# Designing a nanobody against a Sphingobacterium AraC/XylS-type protein

The target is an HTH araC/xylS-type domain-containing protein from Sphingobacterium.

Target sequence: MLLQARLPLDLRDGGSFRVQRLEMARQILEQRIANPPTQKELAAEVLTSESKLRKDFKEYFSVTIHDYLTRVRMEKAKSYLLEDKMTVYEVALLTGYGHQNNFSSAFKKYYGISPGELKM

Starting nanobody, numbered sequentially along the chain: QVQLQESGGGLVQAGGSLRLSCAGSGRTSGIHLMAWFRQAPGKEREFVSSIVVATGSTVYRDSVKGRFTIARDNAANAVYLQMNSLKPEDTAVYYCAAIYLSSGVYYWGQGTQVTVSS

This is the structural model for those sequences.
């Protein structure tokens, strides 16, 4: 599990339903890292507004939706590069990056080393 | 904001071990990654190992994998590098770094010398 749930804000709009929507949103992101929904589409799938989803997700998980997606992508990318011995190009594609250069920059920012250097 | 101080370097025979420490002070909240880099004379600074603060996920340069271990102590705001089976090619100044994801800014320590003799 890449997130720890924090529960200090069980809100007035049905706290258990709020938490269920947020957990569903998290699961959708984990399942669709290569072709994720937009935040508007994600909000619609979990039956809330985009602005409320962004606010509630950050409050509950202590990370933005974008940063959570990045975390999941980078953890999968690391596994693919080290365990499955895939090429950098293949991993960029499988983790939803449109260009290998964008993937390599994100990976280096996240881990401190480029994916090419990691495989040497 | 953050200030980093390395310690634990020195002279050691090939096959020996050293443990480097990096203590962080000042504002340590918001650090995404703690890392070790090294620089040998006449070479560019190179990545050695890193640990993601939020998840504990680690990465190693291939040439040190299995010999070096990075660990973090949340209570002490410190990161360590256990270096085993040292080789002469590990000789370098070792630098601790802290990286903030939002800015991508690297904060560096002063470095500690590691010298491995044959």
């Amino acid at each position: 599990m890449l997130l720890q749930a924090r529960l200090p804000l069980d809100l007035r709009d049905g706290g258990s339903f709020r938490v269920q929507r947020l957990e569903m949103a998290r699961q959708i992101l984990e399942q669709r890292i290569a072709n994720p929904p937009t935040q508007k589409e994600l909000a619609a799938e979990v039956l809330t507004s985009e602005s409320k989803l962004r606010k509630d997700f950050k409050e509950y998980f202590s990370v933005t939706i974008h940063d959570y997606l990045t975390r999941v992508r980078m953890e999968k990318a690391k596994s693919y590069l080290l365990e499955d011995k895939m090429t950098v190009y293949e991993v960029a594609l499988l983790t939803g990056y449109g260009h290998q250069n964008n993937f390599s920059s994100a990976f280096k920012k996240y881990y401190g080393i480029s994916p090419g250097e990691l495989k040497m | 904001q953050v200030q980093l101080q390395e310690s634990g370097g020195g002279l050691v025979q090939a096959g020996g071990s050293l443990r480097l420490s990096c203590a962080g002070s000042g504002r340590t909240s918001g650090i995404h990654l703690m890392a070790w880099f090294r620089q040998a004379p006449g070479k560019e600074r190179e990545f050695v190992s890193s640990i993601v603060v939020a998840t504990g996920s680690t990465v190693y340069r291939d040439s040190v994998k299995g010999r070096f271990t990075i660990a973090r102590d949340n209570a002490a705001n410190a990161v360590y590098l256990q270096m085993n089976s040292l080789k002469p090619e590990d000789t370098a100044v070792y630098y601790c770094a802290a990286i903030y994801l939002s800015s991508g800014v690297y904060y560096w320590g002063q470095g500690t010398q590691v010298t491995v003799s044959s």

Every structure and outcome here comes from computer prediction rather than measurement.

## V59Y and L101I

The binder's Val59, in CDR2, rests against the target's Lys78 and Tyr111. Its Leu101, in CDR3, touches target Lys109 and makes a backbone hydrogen bond to it. Is a candidate with V59Y and L101I predicted to bind worse than the starting design?

Yes, far worse. The model cannot place it reliably. Tyrosine may be too bulky at 59, but the two effects cannot be separated. The starting design remains the current lead.

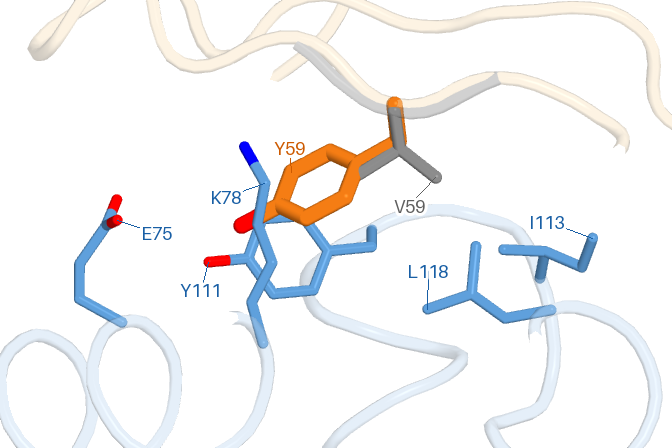
V59Y laid onto the earlier pose near target Lys78 and Tyr111, with the old side chain gray, the new one orange and target residues blue. The close-ups each come from a single predicted structure, whose polar contacts are dashed; a bond that most other predictions lack is treated as absent in the text.

## H32V

His32, in the binder's CDR1, lies against target Tyr110 and hydrogen-bonds to its backbone. Does H32V make the binder stick better in the prediction?

No, predicted binding is much worse, and no trustworthy pose emerges. Valine has neither a ring nor a polar group, so it probably cannot replace either interaction. His32 stays.

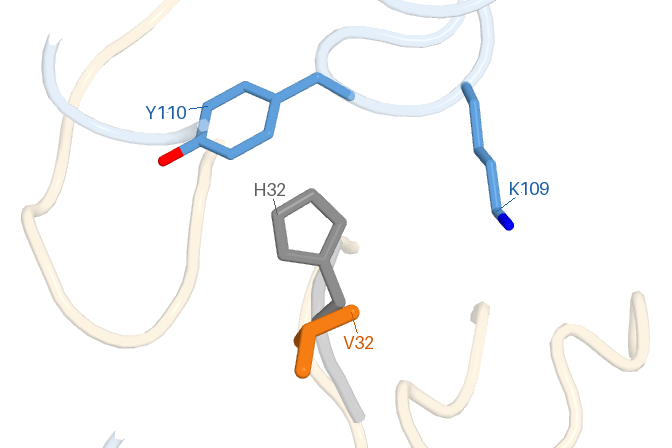
H32V overlaid on the earlier pose beside target Lys109 and Tyr110.

## H32Y and L101W

Now aromatic residues replace the binder's His32 and Leu101, which contact target Tyr110 and Lys109 respectively. Would you expect H32Y with L101W to be beneficial, detrimental or neutral?

The prediction is strongly detrimental, with the binding position uncertain. A ring alone may not be enough at 32, though the large tryptophan could also be responsible. Neither substitution is kept.

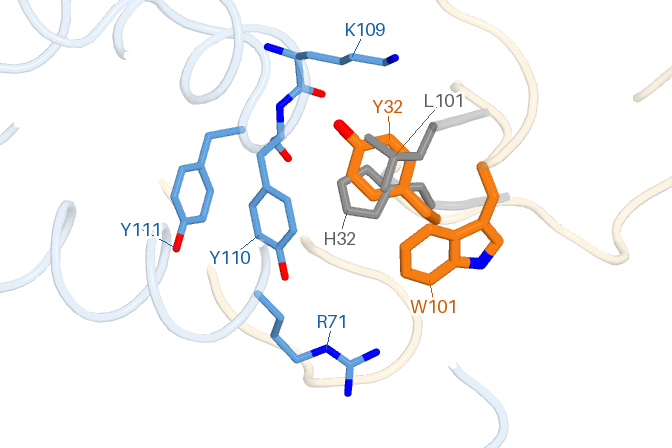
H32Y and L101W overlaid on the earlier pose near target Lys109, Tyr110 and Tyr111.

## S57D and S102F

The binder's Ser57, in CDR2, hydrogen-bonds to target Glu75 and Lys78, while Ser102, in CDR3, has no lasting contact. Is the S57D and S102F candidate predicted to bind worse?

No, it is predicted to bind far better and becomes the current lead. Asp57 forms a salt bridge with Lys78, and both touches and hydrogen-bonds to target Tyr111. Phe102 only grazes target Asp67, while binder Val59 and Leu101 lose their packing against Lys78 and Lys109. The salt bridge plausibly outweighs repulsion from nearby Glu75, although neither substitution is tested alone.

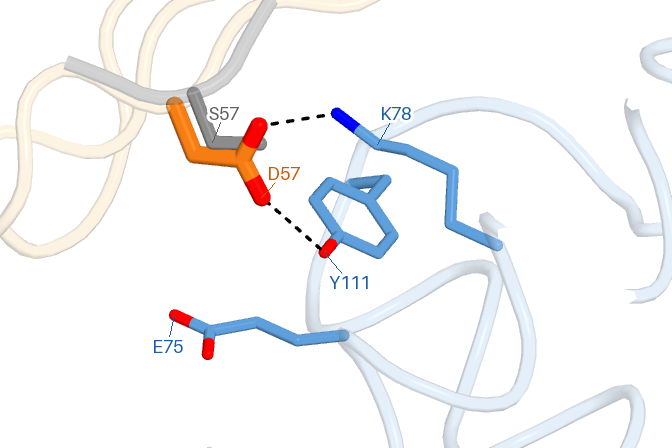
S57D among target Glu75, Lys78 and Tyr111.

## H32K and F102Y

The binder's His32 still holds target Tyr110, and Phe102 brushes target Asp67. Do H32K and F102Y improve modelled binding?

No, they make it much worse, and the model finds no dependable arrangement. Flexible lysine probably cannot reproduce histidine's flat packing and hydrogen bond together, though the added hydroxyl at 102 may contribute. The current lead stands.

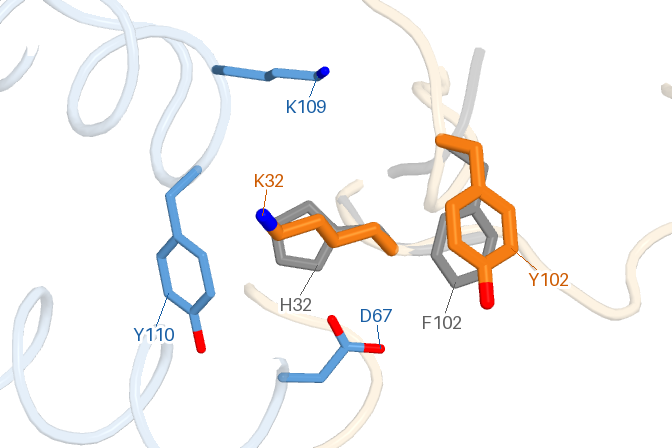
H32K and F102Y overlaid on the earlier pose near target Asp67, Lys109 and Tyr110.

## D57L, T58F and F102Y

Binder Asp57 engages target Lys78 and Tyr111, Thr58 hydrogen-bonds to Lys78 through its backbone, and Phe102 skims target Asp67. Is the predicted effect of D57L, T58F and F102Y helpful, harmful or neutral?

Very harmful, with no reliable pose. Leucine cannot form a salt bridge, which is a likely cost, but any of the three could share the blame. All are dropped.

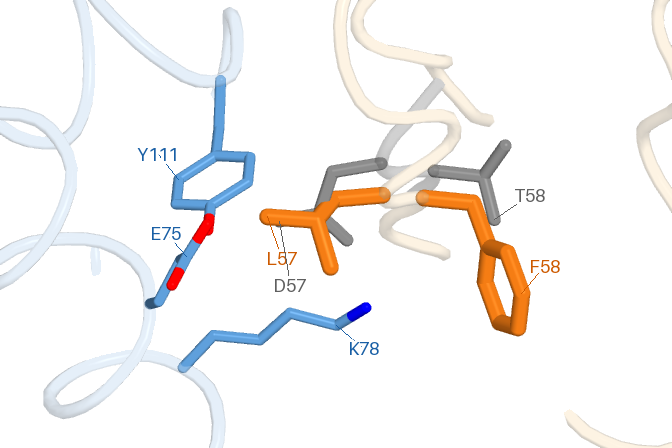
D57L and T58F near target Glu75, Lys78 and Tyr111.

## A54D, L101G and V105D

In the binder, CDR2's Ala54 just reaches target Arg71. In CDR3, Leu101 now grazes target Asp67, and Val105 has no regular partner. Do A54D, L101G and V105D weaken predicted binding?

No, they strengthen it, and this candidate becomes the current lead. None of the new residues keeps a contact with the target, but binder Phe102 now nestles against target Thr70 and Tyr110. Perhaps glycine lets the loop settle differently, though no single substitution can claim the gain.

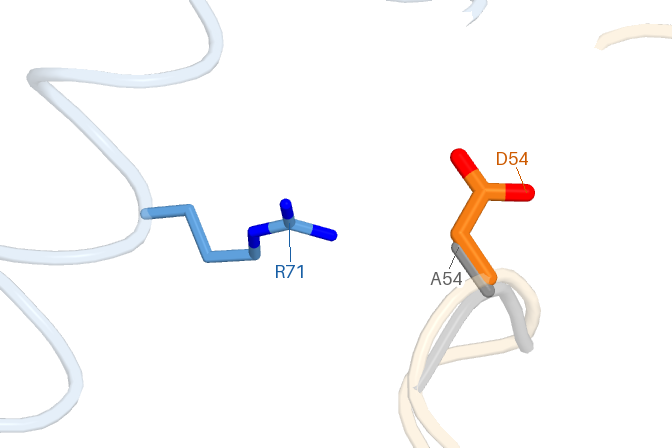
A54D beside target Arg71.

## V52I and D57F

The binder's Val52, in CDR2, sits against target Tyr110 and Tyr111, and Asp57 pairs with target Lys78. Should we expect V52I and D57F to tighten binding?

No, predicted binding is far worse. Ile52 still meets both tyrosines and Phe57 lies against Lys78 and Tyr111, but the pose shifts. Binder Thr55 leaves target Arg71, Thr58 loses its bond to Lys78, and Val59 leaves Tyr111. Added bulk and the missing salt bridge probably unsettle CDR2. Both substitutions are discarded.

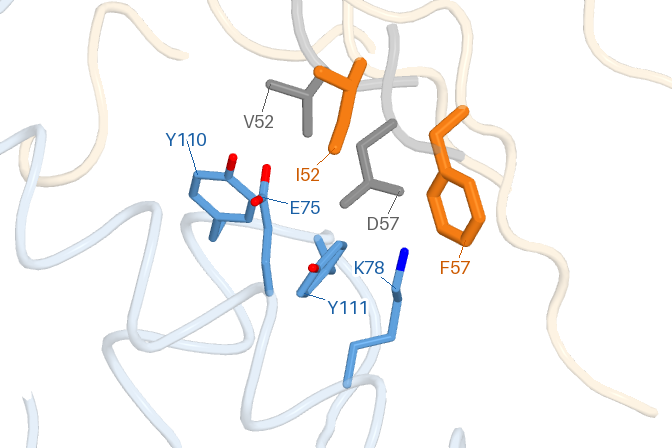
D57F and V52I near target Glu75, Lys78, Tyr110 and Tyr111.

## V52I and D54E

Binder Val52 contacts the target's Tyr110 and Tyr111, whereas Asp54 has no persistent partner. How would you class V52I with D54E: a predicted gain, a loss or neither?

A predicted loss, so the current lead is unchanged. Ile52 keeps both tyrosines and Glu54 brushes target Arg71, but binder Asp57 no longer rests against Tyr111. Both isoleucine candidates fall behind, hinting at limited room at 52, although each carries a second substitution.

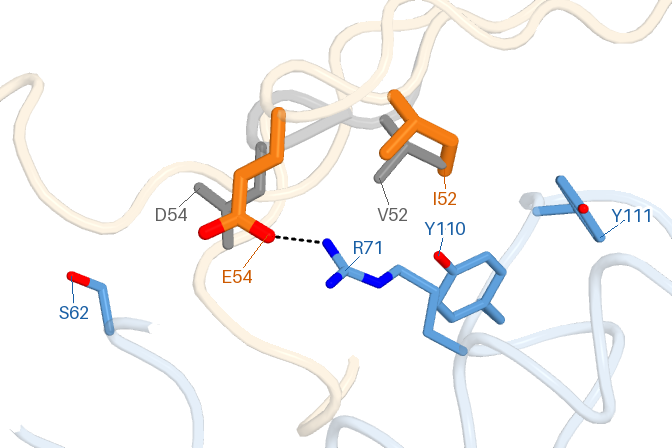
V52I and D54E near target Arg71, Tyr110 and Tyr111.

## I99S

Ile99, in the binder's CDR3, makes only glancing contact with target Lys109. Is the I99S candidate a worse binder in the model?

No, it is predicted to be better, and it takes over as the current lead. The gain belongs to this substitution alone, yet Ser99 makes no consistent contact with the target, so the contacts do not explain it.

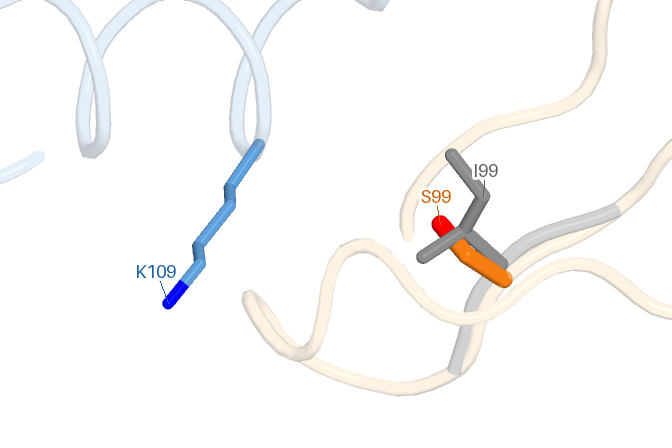
I99S beside target Lys109.

## H32W and V52W

The binder's His32 and Val52 both touch target Tyr110, and Val52 also touches Tyr111. Do H32W and V52W give a better predicted grip?

No, a far worse one, and the model cannot settle on a placement. Two tryptophans probably crowd the tyrosines. Every candidate that replaces His32 has lost its pose, and the current lead stays.

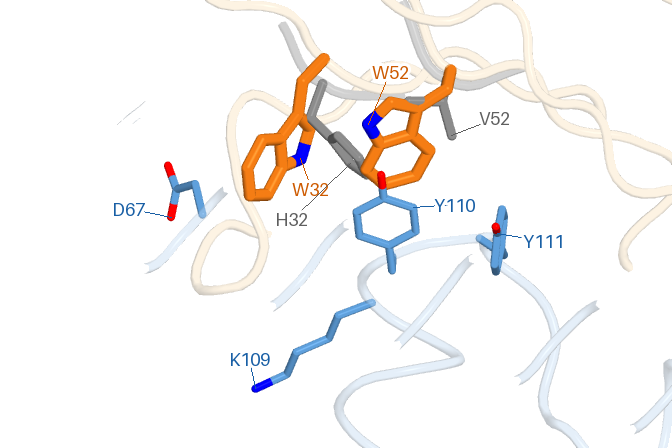
H32W and V52W overlaid on the earlier pose around target Tyr110 and Tyr111.

## S50M and S103Q

Binder Ser50, in CDR2, hydrogen-bonds to the backbone of target Tyr111, and Ser103, in CDR3, lightly touches target Lys109. Are S50M and S103Q predicted to be beneficial, detrimental or neutral?

Strongly detrimental, so neither is kept. Met50 trades the hydrogen bond for packing against target Tyr111 and Ile113, while Gln103 still only skims Lys109. Binder Arg61 reaches target Met120, and binder Gly104 and Tyr106 gain hydrogen bonds to the backbones of Lys109 and Tyr111. However, binder Leu33 and Val52 lose Tyr110, and Phe47 loses target Gly112. The new contacts apparently cannot make up for those lost.

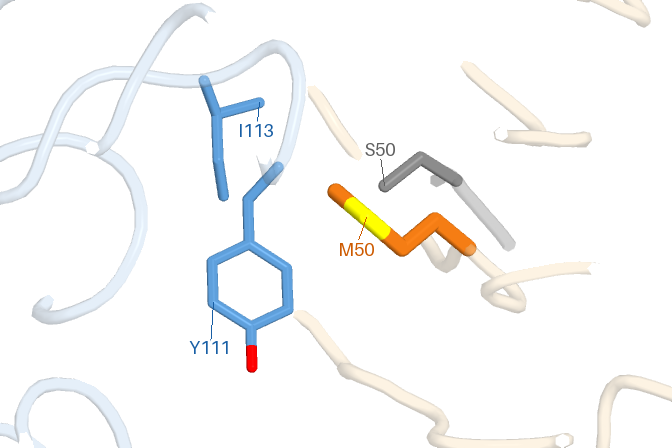
S50M beside target Tyr111 and Ile113.

## L33Y and S50D

The binder's Leu33, in CDR1, leans on target Tyr110 and Tyr111, while Ser50 bonds to the Tyr111 backbone. Is predicted binding worse with L33Y and S50D?

Yes, much worse, and no convincing pose is found. Tyrosine adds bulk, and charged aspartate cannot donate a hydrogen bond as serine can. Either could be the cause, and both are dropped.

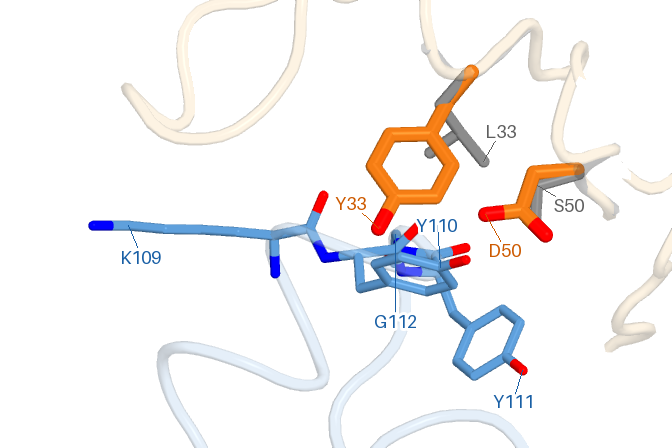
L33Y and S50D overlaid on the earlier pose near target Tyr110, Tyr111 and Gly112.

## L33F and S103F

Binder Leu33 spans the two target tyrosines, and Ser103 grazes target Lys109. Do L33F and S103F help the binder stick, according to the model?

No, predicted binding falls sharply. Phe33 touches target Tyr111 and Gly112 but loses Tyr110, while Phe103 meets target Ala106 and Lys109. As with tyrosine, a ring at 33 may fit less well than leucine, though neither is tested alone. The current lead holds.

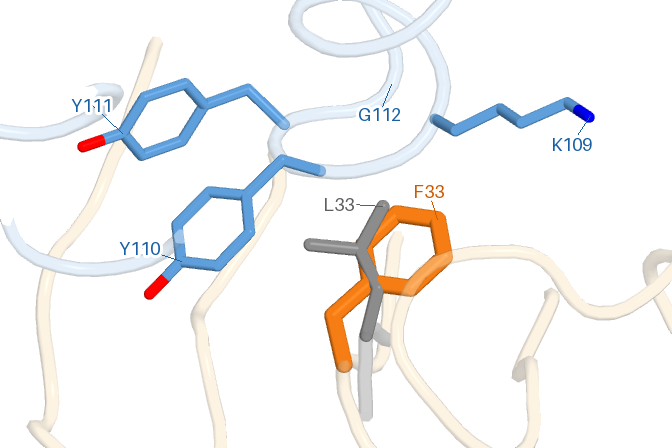
L33F near target Lys109, Tyr110, Tyr111 and Gly112.

## S50W

Here only the binder's Ser50 changes, the residue bonded to the backbone of target Tyr111. Would you forecast S50W as helpful, harmful or neutral?

The prediction is severely harmful, with no credible placement. Together with the methionine and aspartate candidates, this suggests that the position needs a small, uncharged hydrogen-bonding side chain. Ser50 stays.

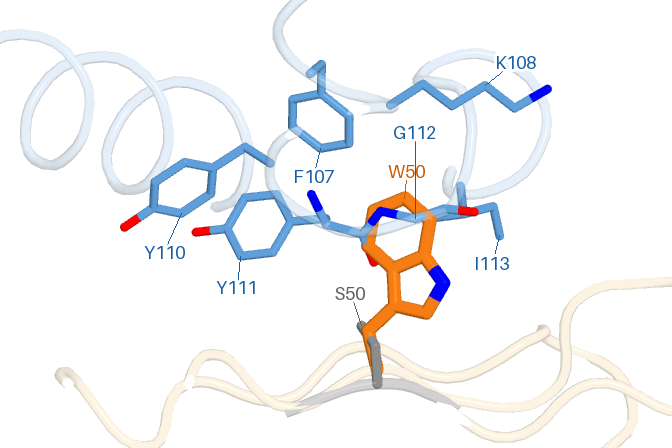
S50W overlaid on the earlier pose near target Tyr111, Gly112 and Ile113.

## T58E

The binder's Thr58 hydrogen-bonds to target Lys78 through its backbone. Is the T58E candidate predicted to bind worse?

No, the two are comparable, and the current lead is retained. Glu58 keeps the bond, and binder Val59 regains contact with Lys78. A backbone bond needs no particular side chain, which probably explains why glutamate is tolerated.

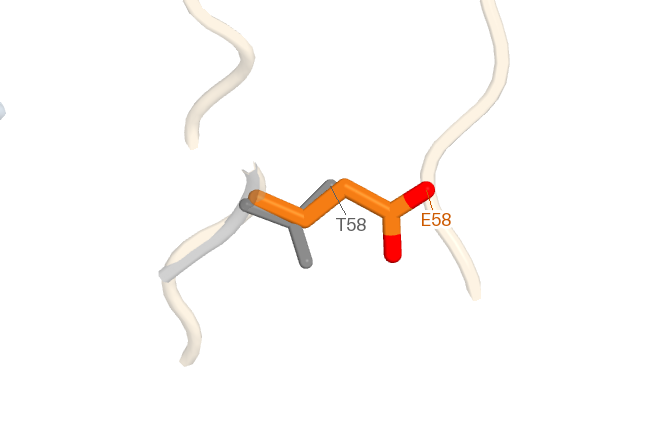
T58E, with no target residue close enough to be drawn.

## T55I, V59T and F102W

Binder Thr55 rests on target Arg71, Val59 on Tyr111, and Phe102 on Asp67, Thr70 and Tyr110. Do T55I, V59T and F102W improve predicted binding?

No, they worsen it and are not kept. Ile55 only brushes target Arg71, Glu75 and Tyr110, Thr59 swaps its Tyr111 contact for a hydrogen bond to target Lys78, and Trp102 keeps the same partners. Binder Asp54 gains a salt bridge with Arg71, but Leu33 loses Tyr110 and Asp57 loses its packing against Tyr111. Looser packing around the tyrosines may outweigh the new polar bonds.

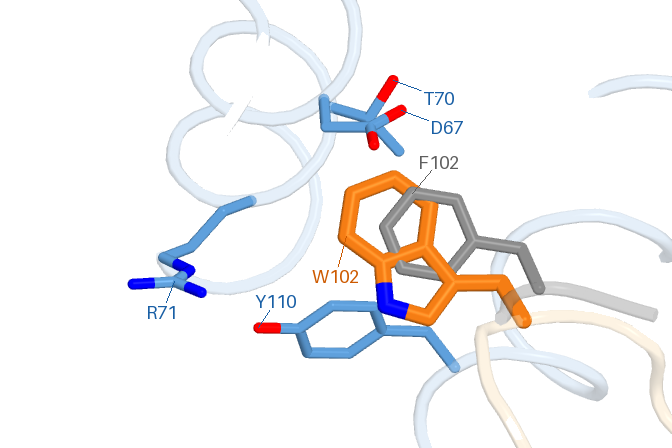
F102W among target Asp67, Thr70, Arg71 and Tyr110.

## The final design

The best design overall carries A54D, S57D, I99S, L101G, S102F and V105D. It is predicted to bind far better than the starting nanobody, and its interface is modelled with confidence.

Final sequence: QVQLQESGGGLVQAGGSLRLSCAGSGRTSGIHLMAWFRQAPGKEREFVSSIVVDTGDTVYRDSVKGRFTIARDNAANAVYLQMNSLKPEDTAVYYCAASYGFSGDYYWGQGTQVTVSS

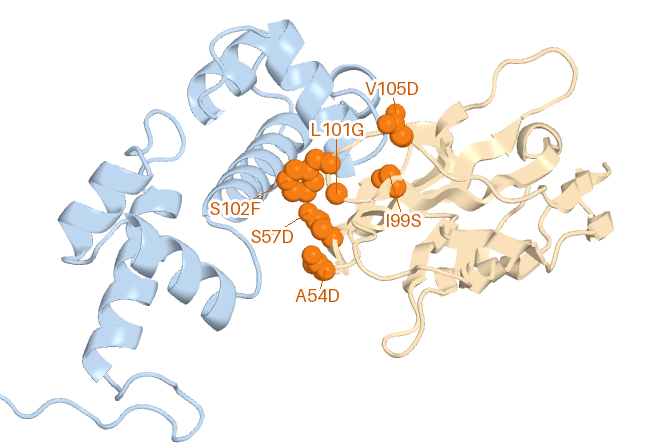
The whole final complex, with the target pale blue, the binder pale orange and side chains that differ from the start as orange spheres.

## What this target wants from a binder

The predictions favor a close fit around the target's helical Tyr110 and Tyr111. The binder's His32 and Ser50 hydrogen-bond to their backbones and have the clearest support, since single substitutions at either are very damaging. Modest aliphatic side chains, Leu33, Val52 and Val59, supply the surrounding packing.

Beyond that core, the favored binder has an aspartate at 57 facing target Lys78 and a phenylalanine at 102 against target Asp67, Thr70 and Tyr110. Binder Thr55 meets target Arg71, Thr58 offers its backbone to Lys78, and framework Phe47 covers target Gly112 and Ile113. In CDR3, the best design has small residues at 99 and 101, though only the benefit at 99 is isolated.

The predictions argue against replacing His32 or Ser50, adding bulk at 33 or 52, or making 57 hydrophobic. Extra contacts elsewhere are not predicted to help when the hold on the two tyrosines loosens.